# Nanobody variants against a bacterial histidine kinase

The starting design is a nanobody modelled against a bacterial histidine kinase, where it sits across a helix and the loop that follows, next to a short strand. All structures and effects described here are predictions, and none rests on a binding measurement.

Target sequence: MNSKILLVDDEPNVISALARSLFDEPYEILSELSGEMALETLRETPVKVVVSDEKMARMSGSEFLSQVRELYPHTVRIMLTGHATLDAAMRAVNEGEIYRFFSKPWDDTVLKFAIRSAIEKFDLEEENRRLLATLRQQSLEIKVLEKRYPGITRVEKDDRGALVLPDISDVDLHAMLTECDSEAVS

Starting nanobody: EVQVVESGGGLVQPGGSLRLSCAASGFTFDSLFRFIAWYRQAPGNQHERVAIIFSDDVIEYPDSVKGRFTISRDNAKNTGYLQMNSLKSEDTAVYYCARGDIGGRSRPEDDYWGQGTQVTVSS

Folding the sequences together gives this model.
Amino acid sequence: MNSKILLVDDEPNVISALARSLFDEPYEILSELSGEMALETLRETPVKVVVSDEKMARMSGSEFLSQVRELYPHTVRIMLTGHATLDAAMRAVNEGEIYRFFSKPWDDTVLKFAIRSAIEKFDLEEENRRLLATLRQQSLEIKVLEKRYPGITRVEKDDRGALVLPDISDVDLHAMLTECDSEAVS
Amino acid sequence: EVQVVESGGGLVQPGGSLRLSCAASGFTFDSLFRFIAWYRQAPGNQHERVAIIFSDDVIEYPDSVKGRFTISRDNAKNTGYLQMNSLKSEDTAVYYCARGDIGGRSRPEDDYWGQGTQVTVSS
Repeated sequence: MNSKILLVDDEPNVISALARSLFDEPYEILSELSGEMALETLRETPVKVVVSDEKMARMSGSEFLSQVRELYPHTVRIMLTGHATLDAAMRAVNEGEIYRFFSKPWDDTVLKFAIRSAIEKFDLEEENRRLLATLRQQSLEIKVLEKRYPGITRVEKDDRGALVLPDISDVDLHAMLTECDSEAVS
Repeated sequence: EVQVVESGGGLVQPGGSLRLSCAASGFTFDSLFRFIAWYRQAPGNQHERVAIIFSDDVIEYPDSVKGRFTISRDNAKNTGYLQMNSLKSEDTAVYYCARGDIGGRSRPEDDYWGQGTQVTVSS
């Protein structure tokens, strides 16, 4: 699936300028002119990164990004800020409200790096979540086996350090394999 | 189906002028991210972008052609133009028009490209 990002700014000329800065970048760009419209887009279309201006007339960028954090906690949040809000943006990064900010006017290289880094962060965190879910499922399967067949997951060693396998019947082994298949599907 | 067709190439002497046209069908300029770009490629070289115009009329040129080339568009005719003045021998190349939407693509190959028109500058 191609990476998608969302640009949010109530000034169409700023949206156009951001898109031009990203002309050669290898991801799909979505845009919205308000925080309210951006939240509607996020409901239907998952994105990896949101870049939002701070000063917007109805829903501020801070309000919008706070809702993104609550509703879409894995989406990486970037703030585009002017000089008047720089200290607030730095506090928001330090407090974990946003991943990063950059100022207007922006440097194209800084903008590209910020977005590329945000996509990488999303991808790494997504893989970590997938691996953790797999480990939890395996741990649950092991607990089911131990409850049904006490001792089957224990590793015992003889006097020489060699592993000792538990003694189970062919009937019990078959039953365990049938039960694991059924539970692994759920 | 979107089609892009270049025209207006030819042979010209150094210092001469040519006007290239980029006509499209099945394509409209109703997005903030739409663009028309001109690229050129001489044998053995990579593609070089020589002009681009965006839907908000922002225009960019590389230093190699700035002041000599002018890009424009006519939205009613769905056509872009490249006026090339003060042509030099190093401008000899196949010129390609590319049209697309930045927001609707993952790679430059997703843009709509014409087949190219030859421009030759020789004495």

Residues are numbered sequentially along each chain, not by an antibody scheme. The target's loop residue Phe23 is surrounded by the nanobody's Phe35 (CDR1), Arg49 (framework), Ile52 and Phe54 (CDR2), and Ile102 (CDR3), while Arg105 of CDR3 hydrogen-bonds to its backbone. Arg49 also forms a salt bridge with target Asp24. On the helix, target Arg20 lies against the nanobody's Phe54 and Val58 and pairs with Asp56. Nanobody Phe33 contacts target Ile15, Ala19 and Ser31, and Ile102 also reaches Ala19.

All mutations are in the nanobody. Each candidate is made from, and compared with, the best design so far.

## 1. R105L and S106K

If R105L and S106K are introduced, binding is predicted to be impaired. Leucine cannot supply the side-chain hydrogen bond that Arg105 donates to the backbone of target Phe23. Its CDR3 neighbour Ser106, which only grazes target Asn2, becomes long and positively charged. The lost bond is a plausible cause, but the candidate has no reliable modelled placement and the two effects cannot be separated. The starting design is retained.

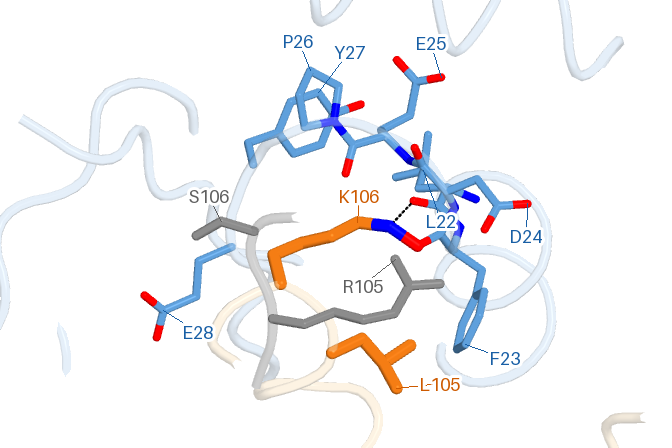
R105L and S106K near target Phe23, Asp24 and Glu28, with old side chains in gray, new ones in orange and target residues in blue. Each close-up shows one of several predicted models, with close polar atoms joined by dashes; the text follows the consensus of the predictions, so the two can differ.

## 2. F54I and R105K

The F54I/R105K variant is predicted to bind the target far worse, and it is set aside. The flat ring of Phe54 lies against both Arg20 and Phe23 of the target, a span that branched isoleucine may cover poorly. Lysine keeps the charge of Arg105 but lacks the guanidinium group that bonds to the Phe23 backbone. Either loss could matter, and the new complex is too uncertain to interpret.

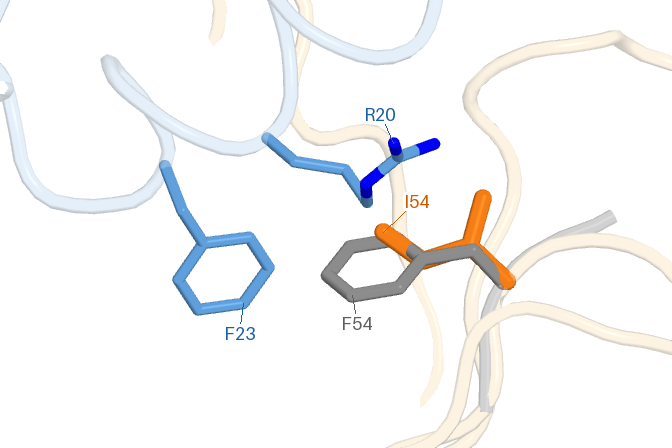
F54I beside target Arg20 and Phe23, with the variant laid onto the earlier design's pose.

## 3. F35Y and D56Q

Together, F35Y and D56Q are about neutral for predicted binding. Tyr35 rests against target Phe23 as phenylalanine does. Gln56 exchanges the salt bridge to target Arg20 for hydrogen bonds with Asn13, Ser16 and Arg20 along the helix. In CDR3, Arg105 gains packing with target Phe23, and Ser106 with target Glu28. The new contacts may roughly offset the lost charge pair. Neither mutation is carried forward from this candidate.

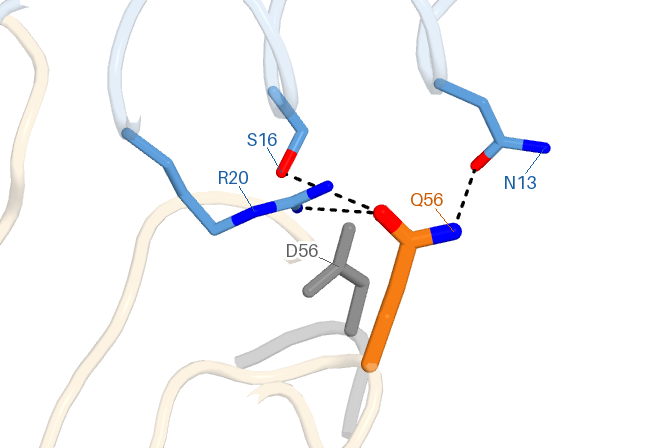
D56Q with target Asn13, Ser16 and Arg20.

## 4. F35L

With F35L, the computed verdict is weaker binding. Leu35 still touches target Phe23, but the nanobody shifts: Ile102 loses its contact with Phe23, and Asp56 comes against target Ser16. Hydrophobicity alone thus seems insufficient at position 35, where a broad aromatic face may help seat the neighbouring side chains. Phe35 stays.

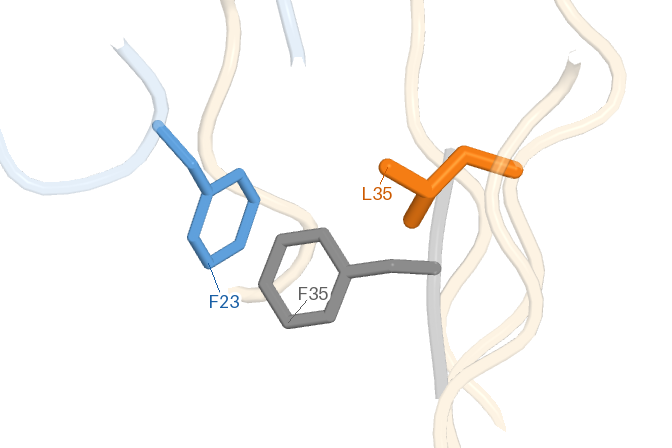
F35L next to target Phe23.

## 5. R107G

The R107G variant is expected to bind the target better. Neither arginine nor glycine at this CDR3 position makes a lasting target contact. Nearby, however, Gly104 gains a backbone-to-backbone hydrogen bond with Ile29 in the target strand, and Arg105 now packs against target Phe23. Glycine allows backbone angles that other residues disfavor, which may let the loop settle along the strand. This candidate becomes the best design so far.

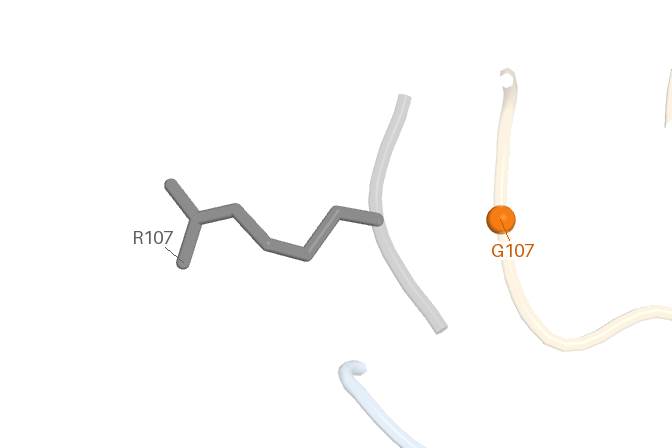
R107G, with no target residue close enough to be drawn.

## 6. D111F

The D111F change hurts predicted binding. Asp111 in CDR3 has no stable contact with the target, and the new ring only brushes target Phe23. The nanobody shifts, with Phe33 moving from target Ser16 to Ala19. Gly104 loses its bond to target Ile29, and Arg105 its packing against Phe23. The added bulk appears to disturb CDR3 for little return, and the mutation is dropped.

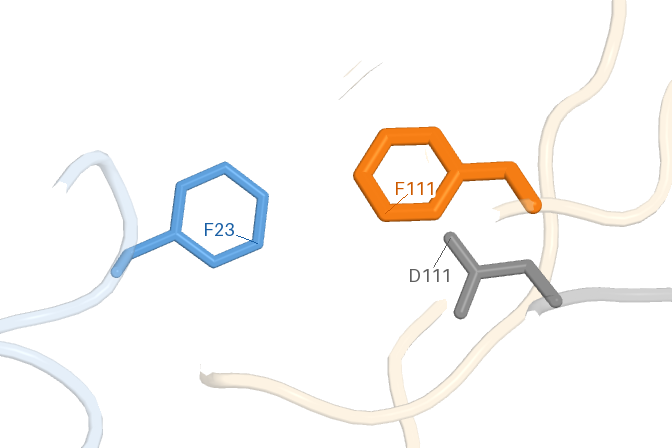
D111F near target Phe23.

## 7. F35Y, D57G and G103R

If F35Y, D57G and G103R are introduced, the prediction is improved binding. Tyr35 preserves the aromatic contact with target Phe23. Position 57 in CDR2 makes no steady contact before or after, and Arg103 in CDR3 lightly touches target Ile29 and Ser31, where glycine only grazes Ile29. These small differences do not explain the gain, and no single mutation can be credited. All three are carried forward.

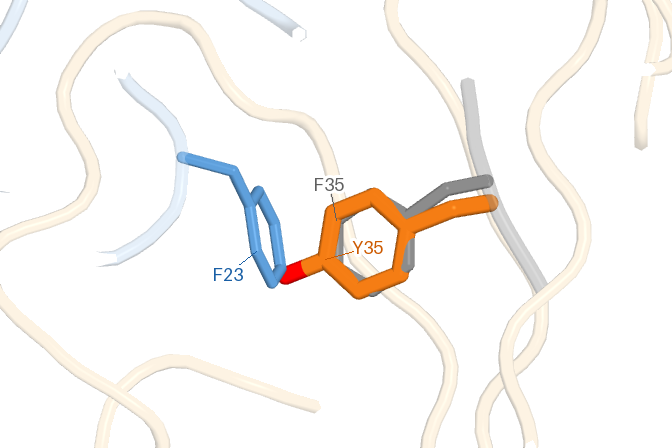
F35Y beside target Phe23.

## 8. F54E

The F54E variant is computed to bind far worse and is discarded. Glutamate might in principle pair with target Arg20, but no dependable binding arrangement emerges. The mutation removes the ring shared by target Arg20 and Phe23 and would put a charge against a nonpolar surface. As a single change, it points directly to the importance of Phe54.

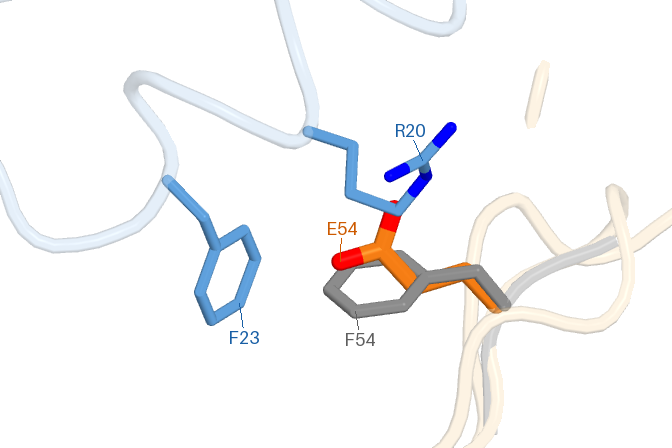
F54E with target Arg20 and Phe23, superimposed on the earlier design's pose.

## 9. L32F, I52V and F54S

The combination of L32F, I52V and F54S greatly hurts predicted binding. In the best design so far, Leu32 of CDR1 lies against target Pro12, and its backbone hydrogen-bonds to target Ser16. Phenylalanine adds bulk there, while valine shortens a side chain touching target Phe23 and serine removes the ring at position 54. The candidate cannot be placed with confidence. Loss of that ring may suffice to explain the result, though the other mutations could contribute. None is kept.

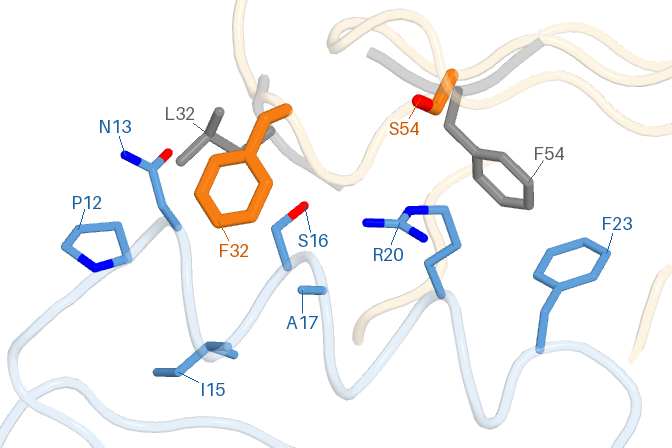
L32F and F54S laid onto the earlier design's pose, near target Pro12, Ser16, Arg20 and Phe23.

## 10. Y35L and F54Y

With Y35L and F54Y, the expected result is a large impairment of binding. Both original residues contact target Phe23, and the new contacts cannot be modelled reliably. Leucine at position 35 is already unfavorable in candidate 4. Tyr54 keeps a ring but adds a hydroxyl that may be hard to accommodate by target Arg20 and Phe23, although its own cost is not isolated. The pair is rejected.

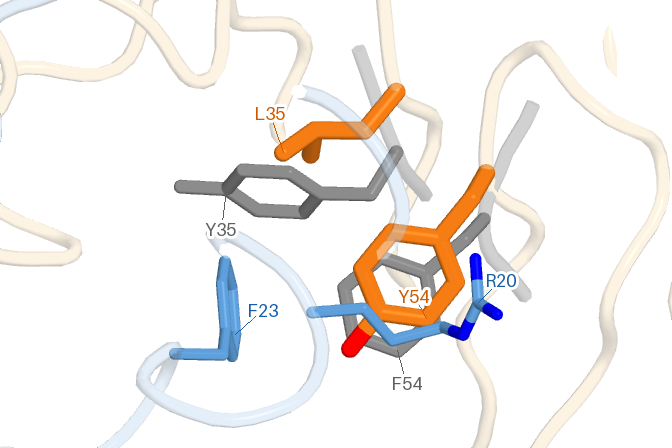
Y35L and F54Y with target Arg20 and Phe23.

## 11. D56Q

The D56Q variant is predicted to bind about as well as the best design so far. Asp56 both packs against target Arg20 and forms a salt bridge with it. Gln56 offers a hydrogen bond instead, and nanobody Ile102 gains contact with the same arginine. As candidate 3 also suggests, a neutral polar partner seems able to stand in for the charge. With no clear gain, Asp56 remains.

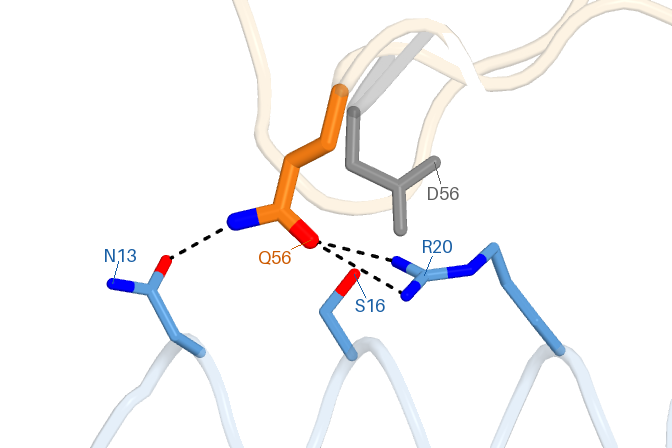
D56Q alongside target Asn13, Ser16 and Arg20.

## 12. F54I, I102L and G104H

Combining F54I, I102L and G104H sharply weakens computed binding. The Phe54 ring is again removed, and leucine alters the branching of the side chain that meets target Ala19 and Phe23. Histidine replaces the glycine whose backbone bonds to target Ile29, which might hinder the close approach to the strand. No trustworthy complex is obtained to distinguish these possibilities, and the mutations are not retained.

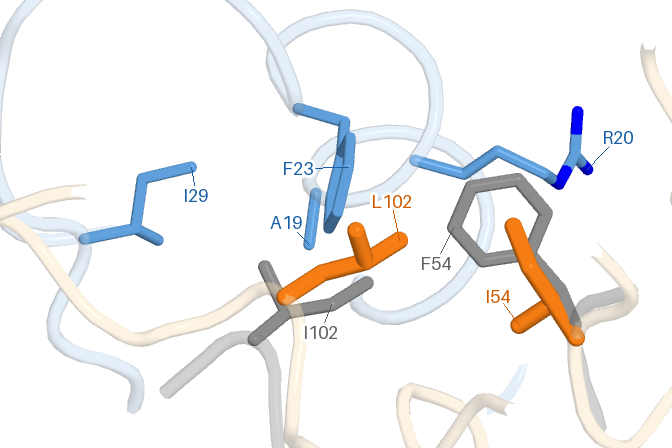
F54I and I102L on the earlier design's pose, with target Ala19, Arg20, Phe23 and Ile29.

## 13. L32I, Y35L and I102M

If L32I, Y35L and I102M are introduced, binding is predicted to be much poorer. The original residues meet target Pro12 and Ser16 (Leu32), Phe23 (Tyr35), and Ala19 and Phe23 (Ile102). All the replacements are hydrophobic and Phe54 is intact, yet the nanobody finds no well-defined position. Side-chain shape probably matters, with the lost ring at position 35 a likely contributor. The best design so far is unchanged.

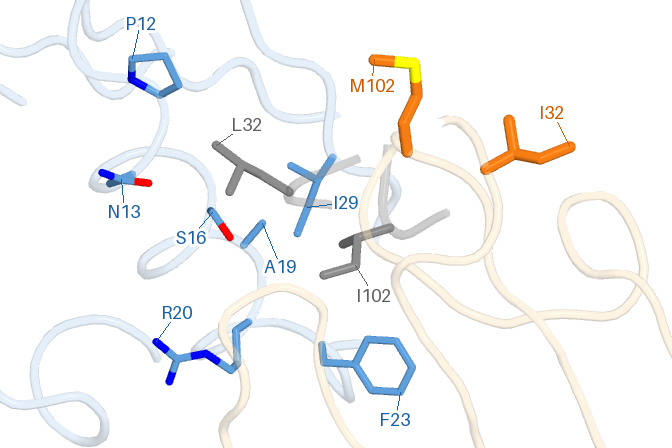
L32I and I102M overlaid on the earlier design's pose, near target Pro12, Ser16, Ala19 and Phe23.

## 14. S55G and I102V

The S55G/I102V variant is modelled to bind the target better. Val102 keeps isoleucine's beta branching and its contacts with target Ala19 and Phe23, while position 55 in CDR2 has no persistent contact in either form. The new packing appears in CDR1, where Leu32 meets target Ser16 and Phe33 meets target Pro12. A smaller side chain at 102 or a more adaptable CDR2 backbone could let the nanobody sit more snugly on the helix. Both mutations are carried forward.

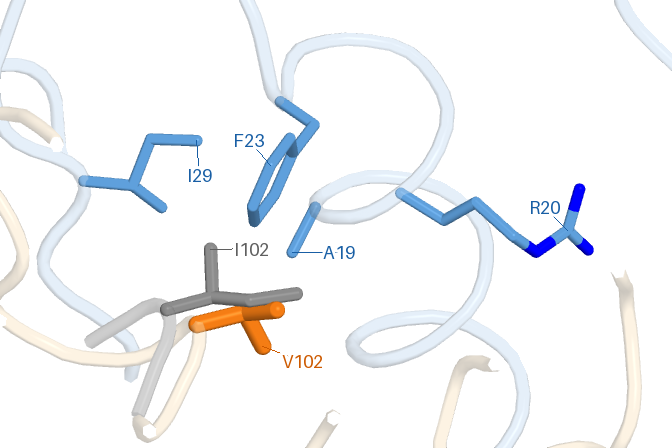
I102V with target Ala19, Arg20, Phe23 and Ile29.

## 15. L32N and F54Q

The L32N/F54Q change severely hurts expected binding and is not adopted. Polar amides replace Leu32, which covers target Pro12 and Ser16, and Phe54, which covers target Arg20 and Phe23. Amides are costly to bury without hydrogen-bond partners, so both patches may suffer. The modelled placement is too uncertain to confirm this.

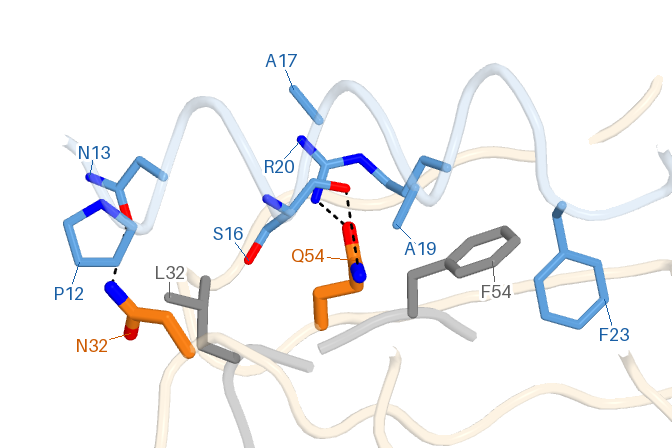
L32N and F54Q near target Pro12, Ser16, Arg20 and Phe23.

## 16. R34K, Y35L and V102I

With R34K, Y35L and V102I, the predicted verdict is impaired binding. Position 34 in CDR1 has no steady target contact as arginine or lysine. Leu35 still meets target Phe23, and Ile102 meets Ala19 and Phe23, but nanobody Arg105 loses its hydrogen bond to the Phe23 backbone. The result fits the other candidates containing Leu35, although the accompanying mutations may share responsibility. None is kept.

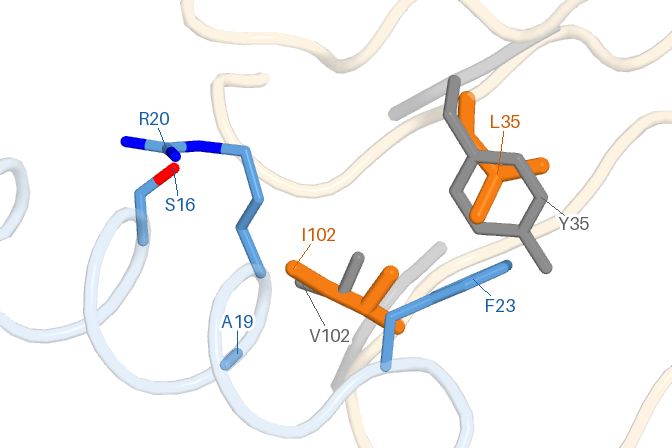
Y35L and V102I with target Ser16, Ala19, Arg20 and Phe23.

## The best design overall

Candidate 14 ranks highest and is predicted to bind far better than the starting design, with a confidently modelled interface. It carries F35Y, S55G, D57G, I102V, G103R and R107G.

Final nanobody: EVQVVESGGGLVQPGGSLRLSCAASGFTFDSLFRYIAWYRQAPGNQHERVAIIFGDGVIEYPDSVKGRFTISRDNAKNTGYLQMNSLKSEDTAVYYCARGDVRGRSGPEDDYWGQGTQVTVSS

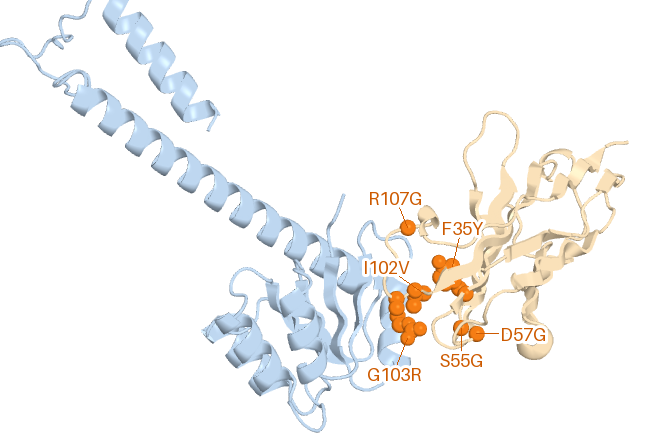
The final complex, with the target in pale blue, the nanobody in pale orange and side chains that differ from the start as orange spheres.

## What this target wants from a binder

The predictions favor a closely fitted, largely hydrophobic pocket around target Phe23. In the nanobody, this means phenylalanine at 54, an aromatic ring at 35, isoleucine at 52 and a compact branched residue such as valine at 102. At the rim, Arg49 pairs with target Asp24, and Arg105 bonds to the Phe23 backbone.

Along the helix, the favored design places hydrophobic Leu32 and Phe33 against target Pro12 and Ser16. Target Arg20 is met by Phe54, Val58 and a polar residue at 56, where aspartate and glutamine fare similarly. Along the strand, Gly104 bonds to the backbone of target Ile29, and Ser106 hydrogen-bonds to target Glu28. Every improving candidate also introduces a glycine at a loop position without steady target contact, although only R107G is shown to help by itself.

The predictions argue against leucine at 35 and phenylalanine at 111. Above all, they argue against replacing Phe54: every candidate that does so, alone or with other mutations, is predicted to bind far worse.